Engineer: The target is an Fe-S metabolism associated domain protein: MEECQSPVFMFVEVVDGDVHVHAQAPAEAPTSRGFASILAQGLEGLPAEEVLAVPDDYPSTIGLDAAVSPLRMRGMTAMLGRVKRQVRERLAG

The starting minibinder is: SEKEAAKLFAAIVKGDEEKKDELKELFKKNGQSWLFNIFSVFLKLRKENGDEEADEFLAAFAAAAEQ

Here is the predicted structure of the unmutated complex.
Amino acid sequence: MEECQSPVFMFVEVVDGDVHVHAQAPAEAPTSRGFASILAQGLEGLPAEEVLAVPDDYPSTIGLDAAVSPLRMRGMTAMLGRVKRQVRERLAG
Amino acid sequence: SEKEAAKLFAAIVKGDEEKKDELKELFKKNGQSWLFNIFSVFLKLRKENGDEEADEFLAAFAAAAEQ
């Protein structure tokens, strides 16, 4: 079913080719809020091409599967997919 | 090289923040600024807040880099 079940709202802008990410989560979901904020800060201001080039499975690429649960890994992966989808939509517009 | 990056990761995690600029430039040359940025966020969370989740992430990140 939907891989991203986290109640995280992500809003992405592309301004002069640079990506800006805004992420919000409900207070009772602090784990999702933390990772969304980390991803938003990590991608903030980067060229759209670089953001789209981030591996879709980046948490596994950097070895986090040894330290975090599969549920967290799927949430992190889903958040990147949402960012990339919005970047592509902004570029298509 | 990847081995050089792994040494820089480990040193920075252990507190050698002088190596951050070297690592940043290495990743920038490879088009991987996103990776350095995420790493830097975790370093900030640990430094500013004593964040235990950041400690666990940095330990896992450093271990993965050594492989």

Analyst: All structures and binding outcomes here are computed predictions, not measurements.

Engineer: Binder F57, in helix 4, rests against target L64. Is F57L, written here as F57->L, an upgrade over the starting design?

Analyst: No, it's predicted to be a sideways move, so the start remains our baseline. Leucine still meets target L64, suggesting that this contact needs no aromatic ring.

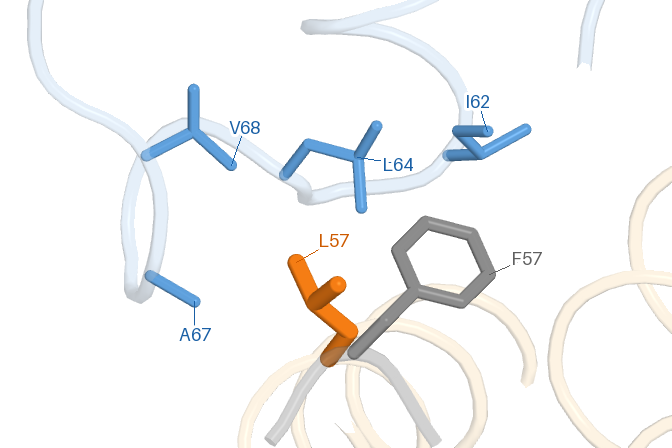
F57->L near target L64 and V68, with the old side chain gray, the new one orange and target residues blue. The close-ups each come from a single predicted structure, whose polar contacts are dashed; some don't hold up in repeat predictions, and the text doesn't count them.

Engineer: Binder F61, a turn further along, lies against target I62. Does F61->V enhance binding?

Analyst: No, it reduces predicted binding. No reliable bound arrangement emerges, perhaps because valine is too short to reach this nonpolar patch.

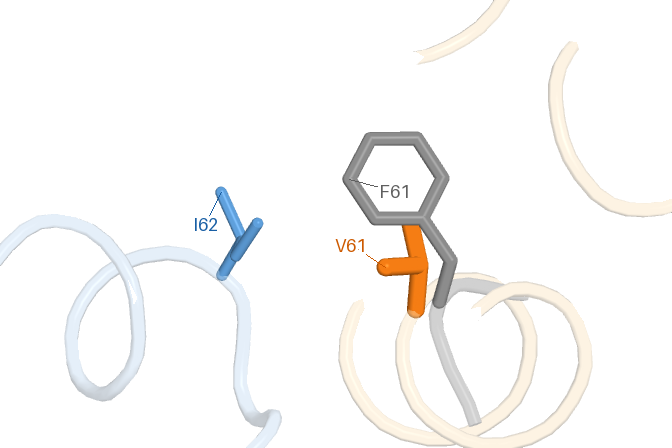
F61->V beside target I62.

Engineer: In binder helix 3, the S33 backbone hydrogen-bonds to target E50, and L35 touches target I62. Is the S33->Y + L35->Y variant a weaker or stronger partner?

Analyst: Weaker, the predictions suggest, and its placement is uncertain. Bulky tyrosines may crowd the interface, though either swap could be responsible.

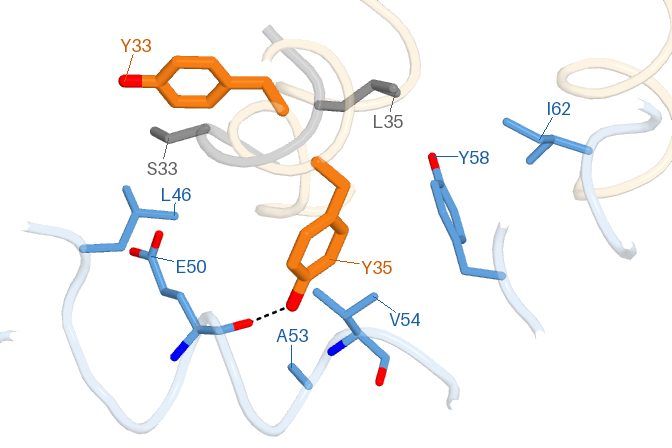
S33->Y + L35->Y near target E50, Y58 and I62.

Engineer: Binder W34 nestles among target V54, P55, Y58 and I62, its backbone bonding to target E50. Should W34->F keep, gain or lose binding?

Analyst: It's expected to lose binding. The variant finds no convincing position, possibly because the smaller ring cannot fill the broad site that tryptophan covers.

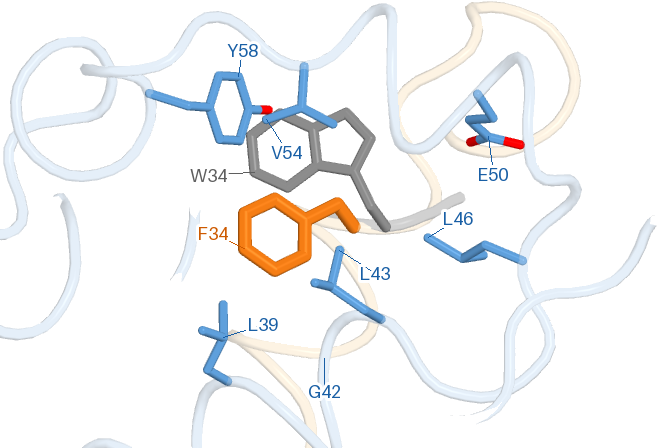
W34->F among target L43, E50, V54 and Y58.

Engineer: Binder E53, in helix 4, forms a salt bridge with target R72. Would E53->I make the binder better?

Analyst: Probably not; predicted binding looks unchanged, and the baseline stays. Isoleucine makes no lasting target contact, so the lost charge pair seems to contribute little.

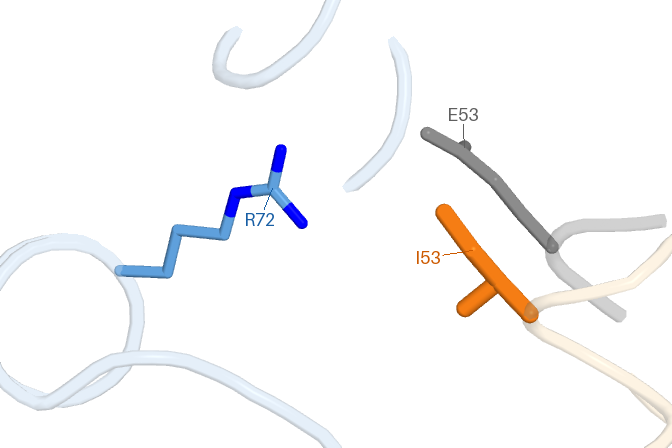
E53->I beside target R72.

Engineer: Binder F42, in helix 3, leans on target I38. Is F42->I an upgrade?

Analyst: No, it's a predicted downgrade, with no well-defined complex. Isoleucine is also nonpolar, so the ring's size or flat shape may be what matters.

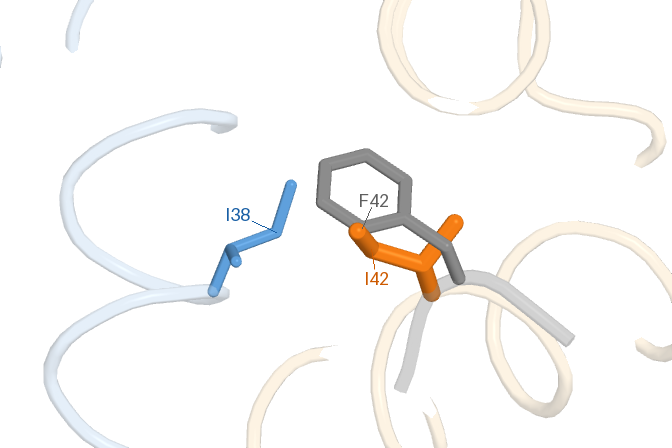
F42->I beside target I38.

Engineer: Binder K24, in helix 2, has no stable target contact, while A64, in helix 4, grazes target I62 and G63. Does K24->R + A64->K enhance binding?

Analyst: No, modelled binding is about the same, and neither swap is kept. Binder R24 stays unengaged, and K64 settles against target G63, apparently too peripheral a contact to help.

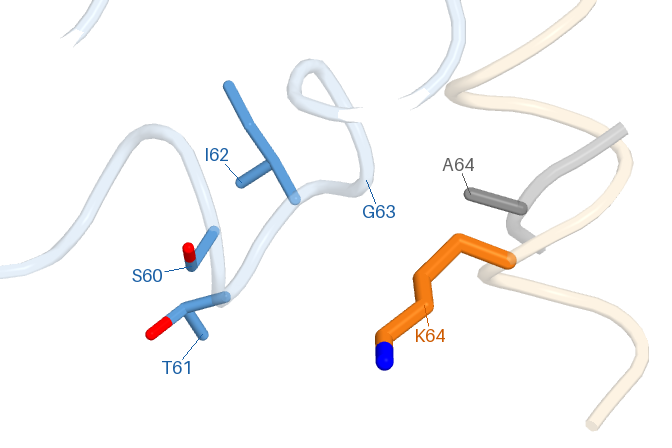
A64->K near target I62 and G63.

Engineer: In binder helix 3, Q32 brushes target E50 and I38 presses on target Y58. Is Q32->I + I38->V a weaker or stronger partner?

Analyst: Much weaker, by prediction, with no dependable docking. Valine may loosen the contact with target Y58, and isoleucine may be a poor neighbor for charged E50, but the effects can't be separated.

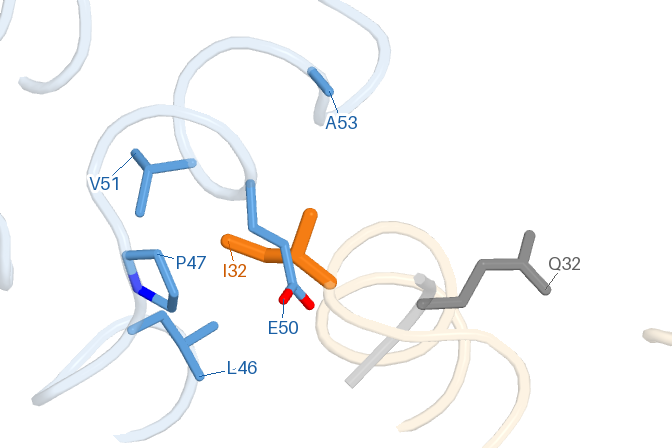
Q32->I near target L46 and E50, with the variant overlaid on the earlier design's pose.

Engineer: Is I38->V + F57->W expected to keep, gain or lose binding? The original residues meet target Y58 and L64, respectively.

Analyst: It's expected to lose binding, and its contacts are uncertain. Both variants shortening binder I38 fare poorly, which casts suspicion on that swap without isolating it.

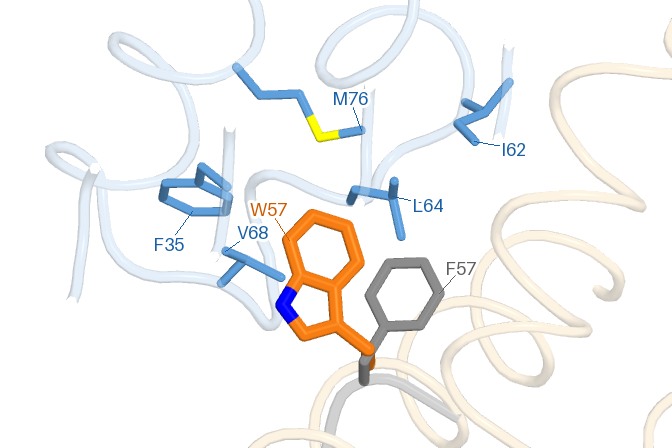
F57->W near target F35, L64 and M76.

Engineer: Would S33->N + F57->W make the binder better? The serine's backbone bonds to target E50, and the phenylalanine touches target L64.

Analyst: Probably not; it looks worse in the predictions, with no clear placement. Tryptophan may be too large at binder position 57, but it again comes with another swap that could be responsible.

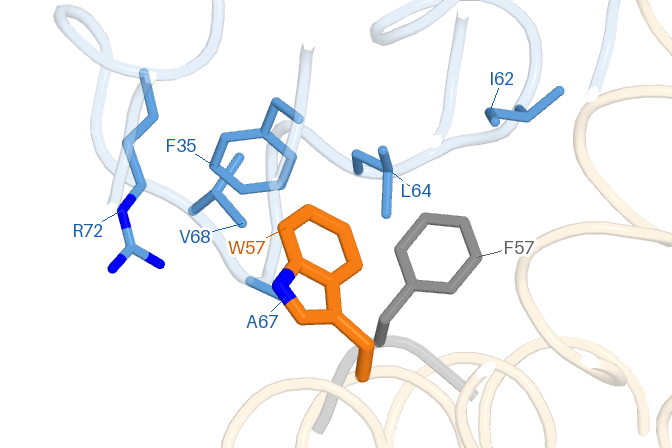
F57->W near target L64 and V68, with the variant overlaid on the earlier design's pose.

Engineer: Binder S33 and W34 both bond to target E50 through their backbones, and W34 covers the patch around target Y58. Is S33->Q + W34->V an upgrade?

Analyst: No, it's a large predicted downgrade, leaving no trustworthy bound structure. Losing the big ring is a plausible cause, given W34->F, although the glutamine may contribute.

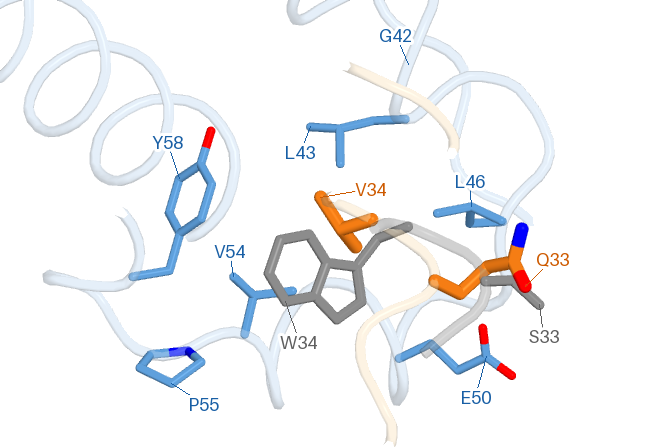
S33->Q + W34->V near target E50, V54, P55 and Y58.

Engineer: Still on the starting design, binder L35 contacts target I62 and binder F57 contacts target L64. Does L35->I + F57->V enhance binding?

Analyst: Yes, it enhances predicted binding, and both swaps enter the baseline. Binder V57 still meets target L64, while I35 only skims target I62. These contacts don't explain the gain, and neither swap can take sole credit.

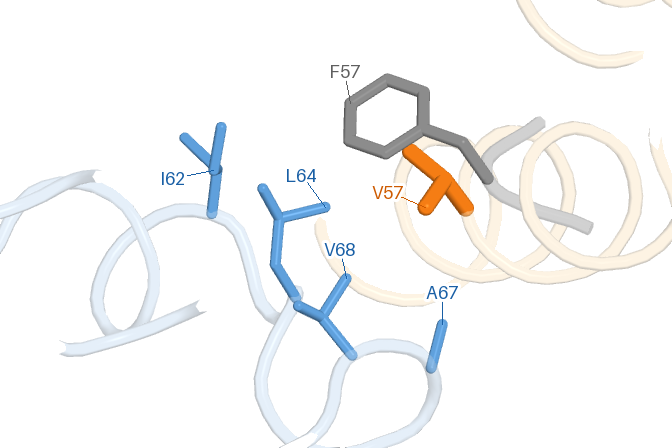
F57->V near target I62, L64 and V68.

Engineer: Binder F42 sits against target I38, and binder E53 pairs with target R72. Is F42->N + E53->D a weaker or stronger partner than the new baseline?

Analyst: Weaker, it appears from the modelling. Aspartate preserves the salt bridge, but asparagine hardly reaches target I38. Lost nonpolar packing is the likelier cause, in keeping with F42->I.

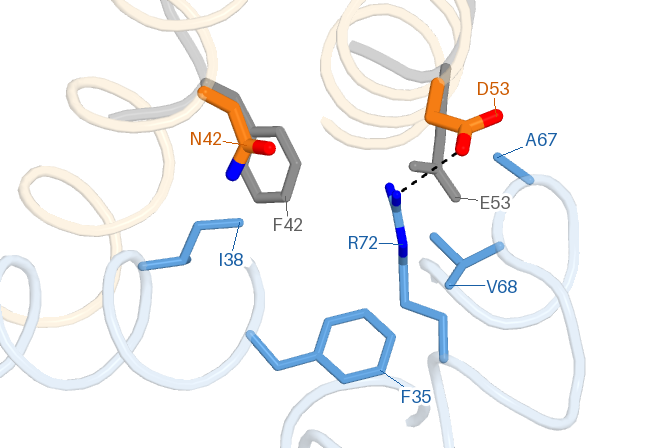
F42->N + E53->D near target F35, I38 and R72.

Engineer: Binder V57 touches target L64. Should V57->M keep, gain or lose binding?

Analyst: It's expected to keep it, so valine stays. Methionine reaches target V68 as well as L64, but extra contact here seems to bring no benefit.

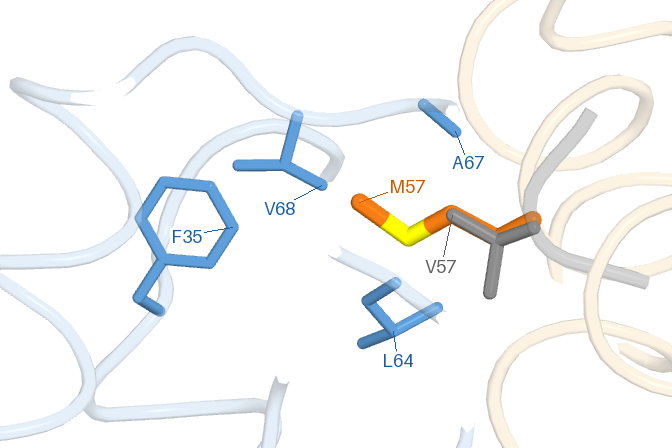
V57->M near target L64 and V68.

Engineer: Binder F61 rests on target I62. Would F61->M make the binder better?

Analyst: Probably, yes; predicted binding improves greatly, and the swap joins the baseline. Methionine contacts both target I62 and L64, and binder I35 now sits firmly against I62. A long, flexible chain may fit this patch better than a rigid ring while offering reach that valine lacks.

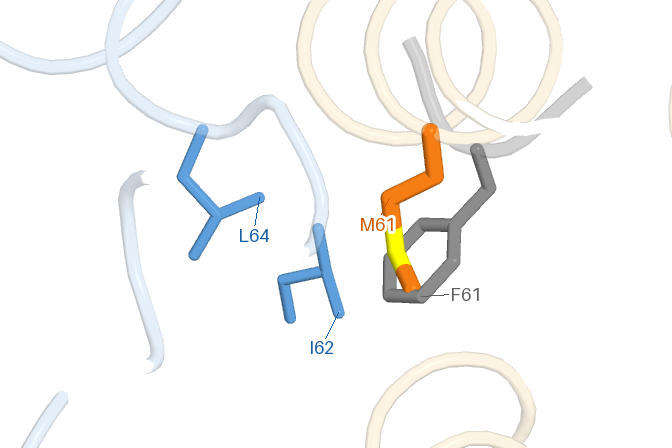
F61->M beside target I62 and L64.

Engineer: Binder S33 now touches target L46 besides its backbone bond to E50, and binder D51, in a loop, grazes target R33. Is S33->A + D51->G an upgrade?

Analyst: No, it's a steep predicted downgrade, with no settled position on the target. Alanine could still make the backbone bond, so the cause may be the lost serine hydroxyl, the lost charge or a loop loosened by glycine.

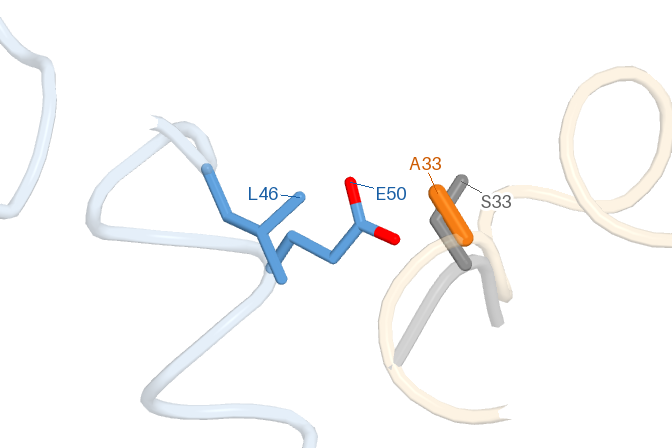
S33->A near target L46 and E50.

Engineer: Binder loop residues G31 and D51 lightly touch target E50 and R33, respectively. Does G31->N + D51->Q enhance binding?

Analyst: No, it reduces computed binding. Binder N31 still brushes target E50, while Q51 holds no steady contact. Such small contact changes explain little; altered loop shape or charge may matter.

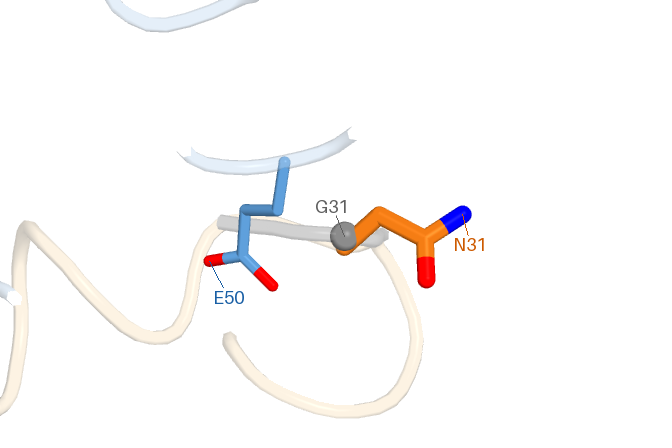
G31->N beside target E50.

Engineer: Which design comes out best overall?

Analyst: The one carrying L35->I + F57->V + F61->M, predicted to bind far better than the start, with a confidently modelled interface: SEKEAAKLFAAIVKGDEEKKDELKELFKKNGQSWIFNIFSVFLKLRKENGDEEADEVLAAMAAAAEQ

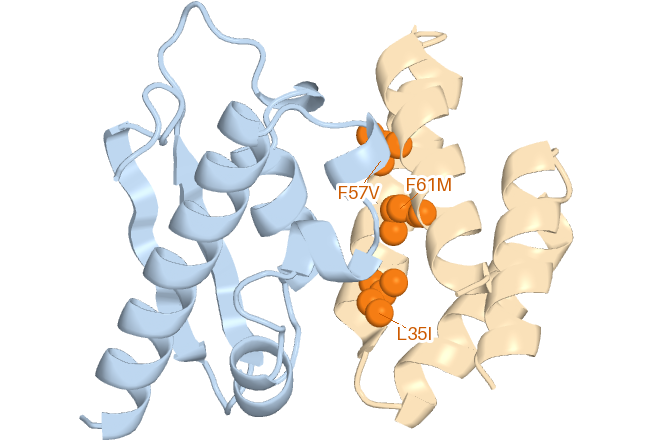
The final complex, with the target pale blue, the binder pale orange and side chains that differ from the start as orange spheres.

Engineer: What does this target want from a binder?

Analyst: The predictions favor a largely nonpolar face built from binder helices 3 and 4. In helix 3, that means tryptophan at 34 over target V54, P55, Y58 and I62, isoleucine at 38 against target Y58, and phenylalanine at 42 against target F35 and I38. The backbones of binder S33 and W34 hold target E50. Binder N37 bonds to the backbone of target G42, and binder V41 and L45 add packing, though no variant probes those three.

Around target I62 and L64, the predictions favor flexible methionine at binder position 61, the clearest single gain, alongside the jointly introduced I35 and V57. Position 57 accepts several nonpolar side chains and is not a main contact in the final design, and the salt bridge from binder E53 appears dispensable.

They argue against shrinking binder W34 or F42, or placing valine at 61. Tryptophan at 57, valine at 38 and changes to binder G31, Q32, S33 or D51 also look risky, though that evidence comes only from paired swaps.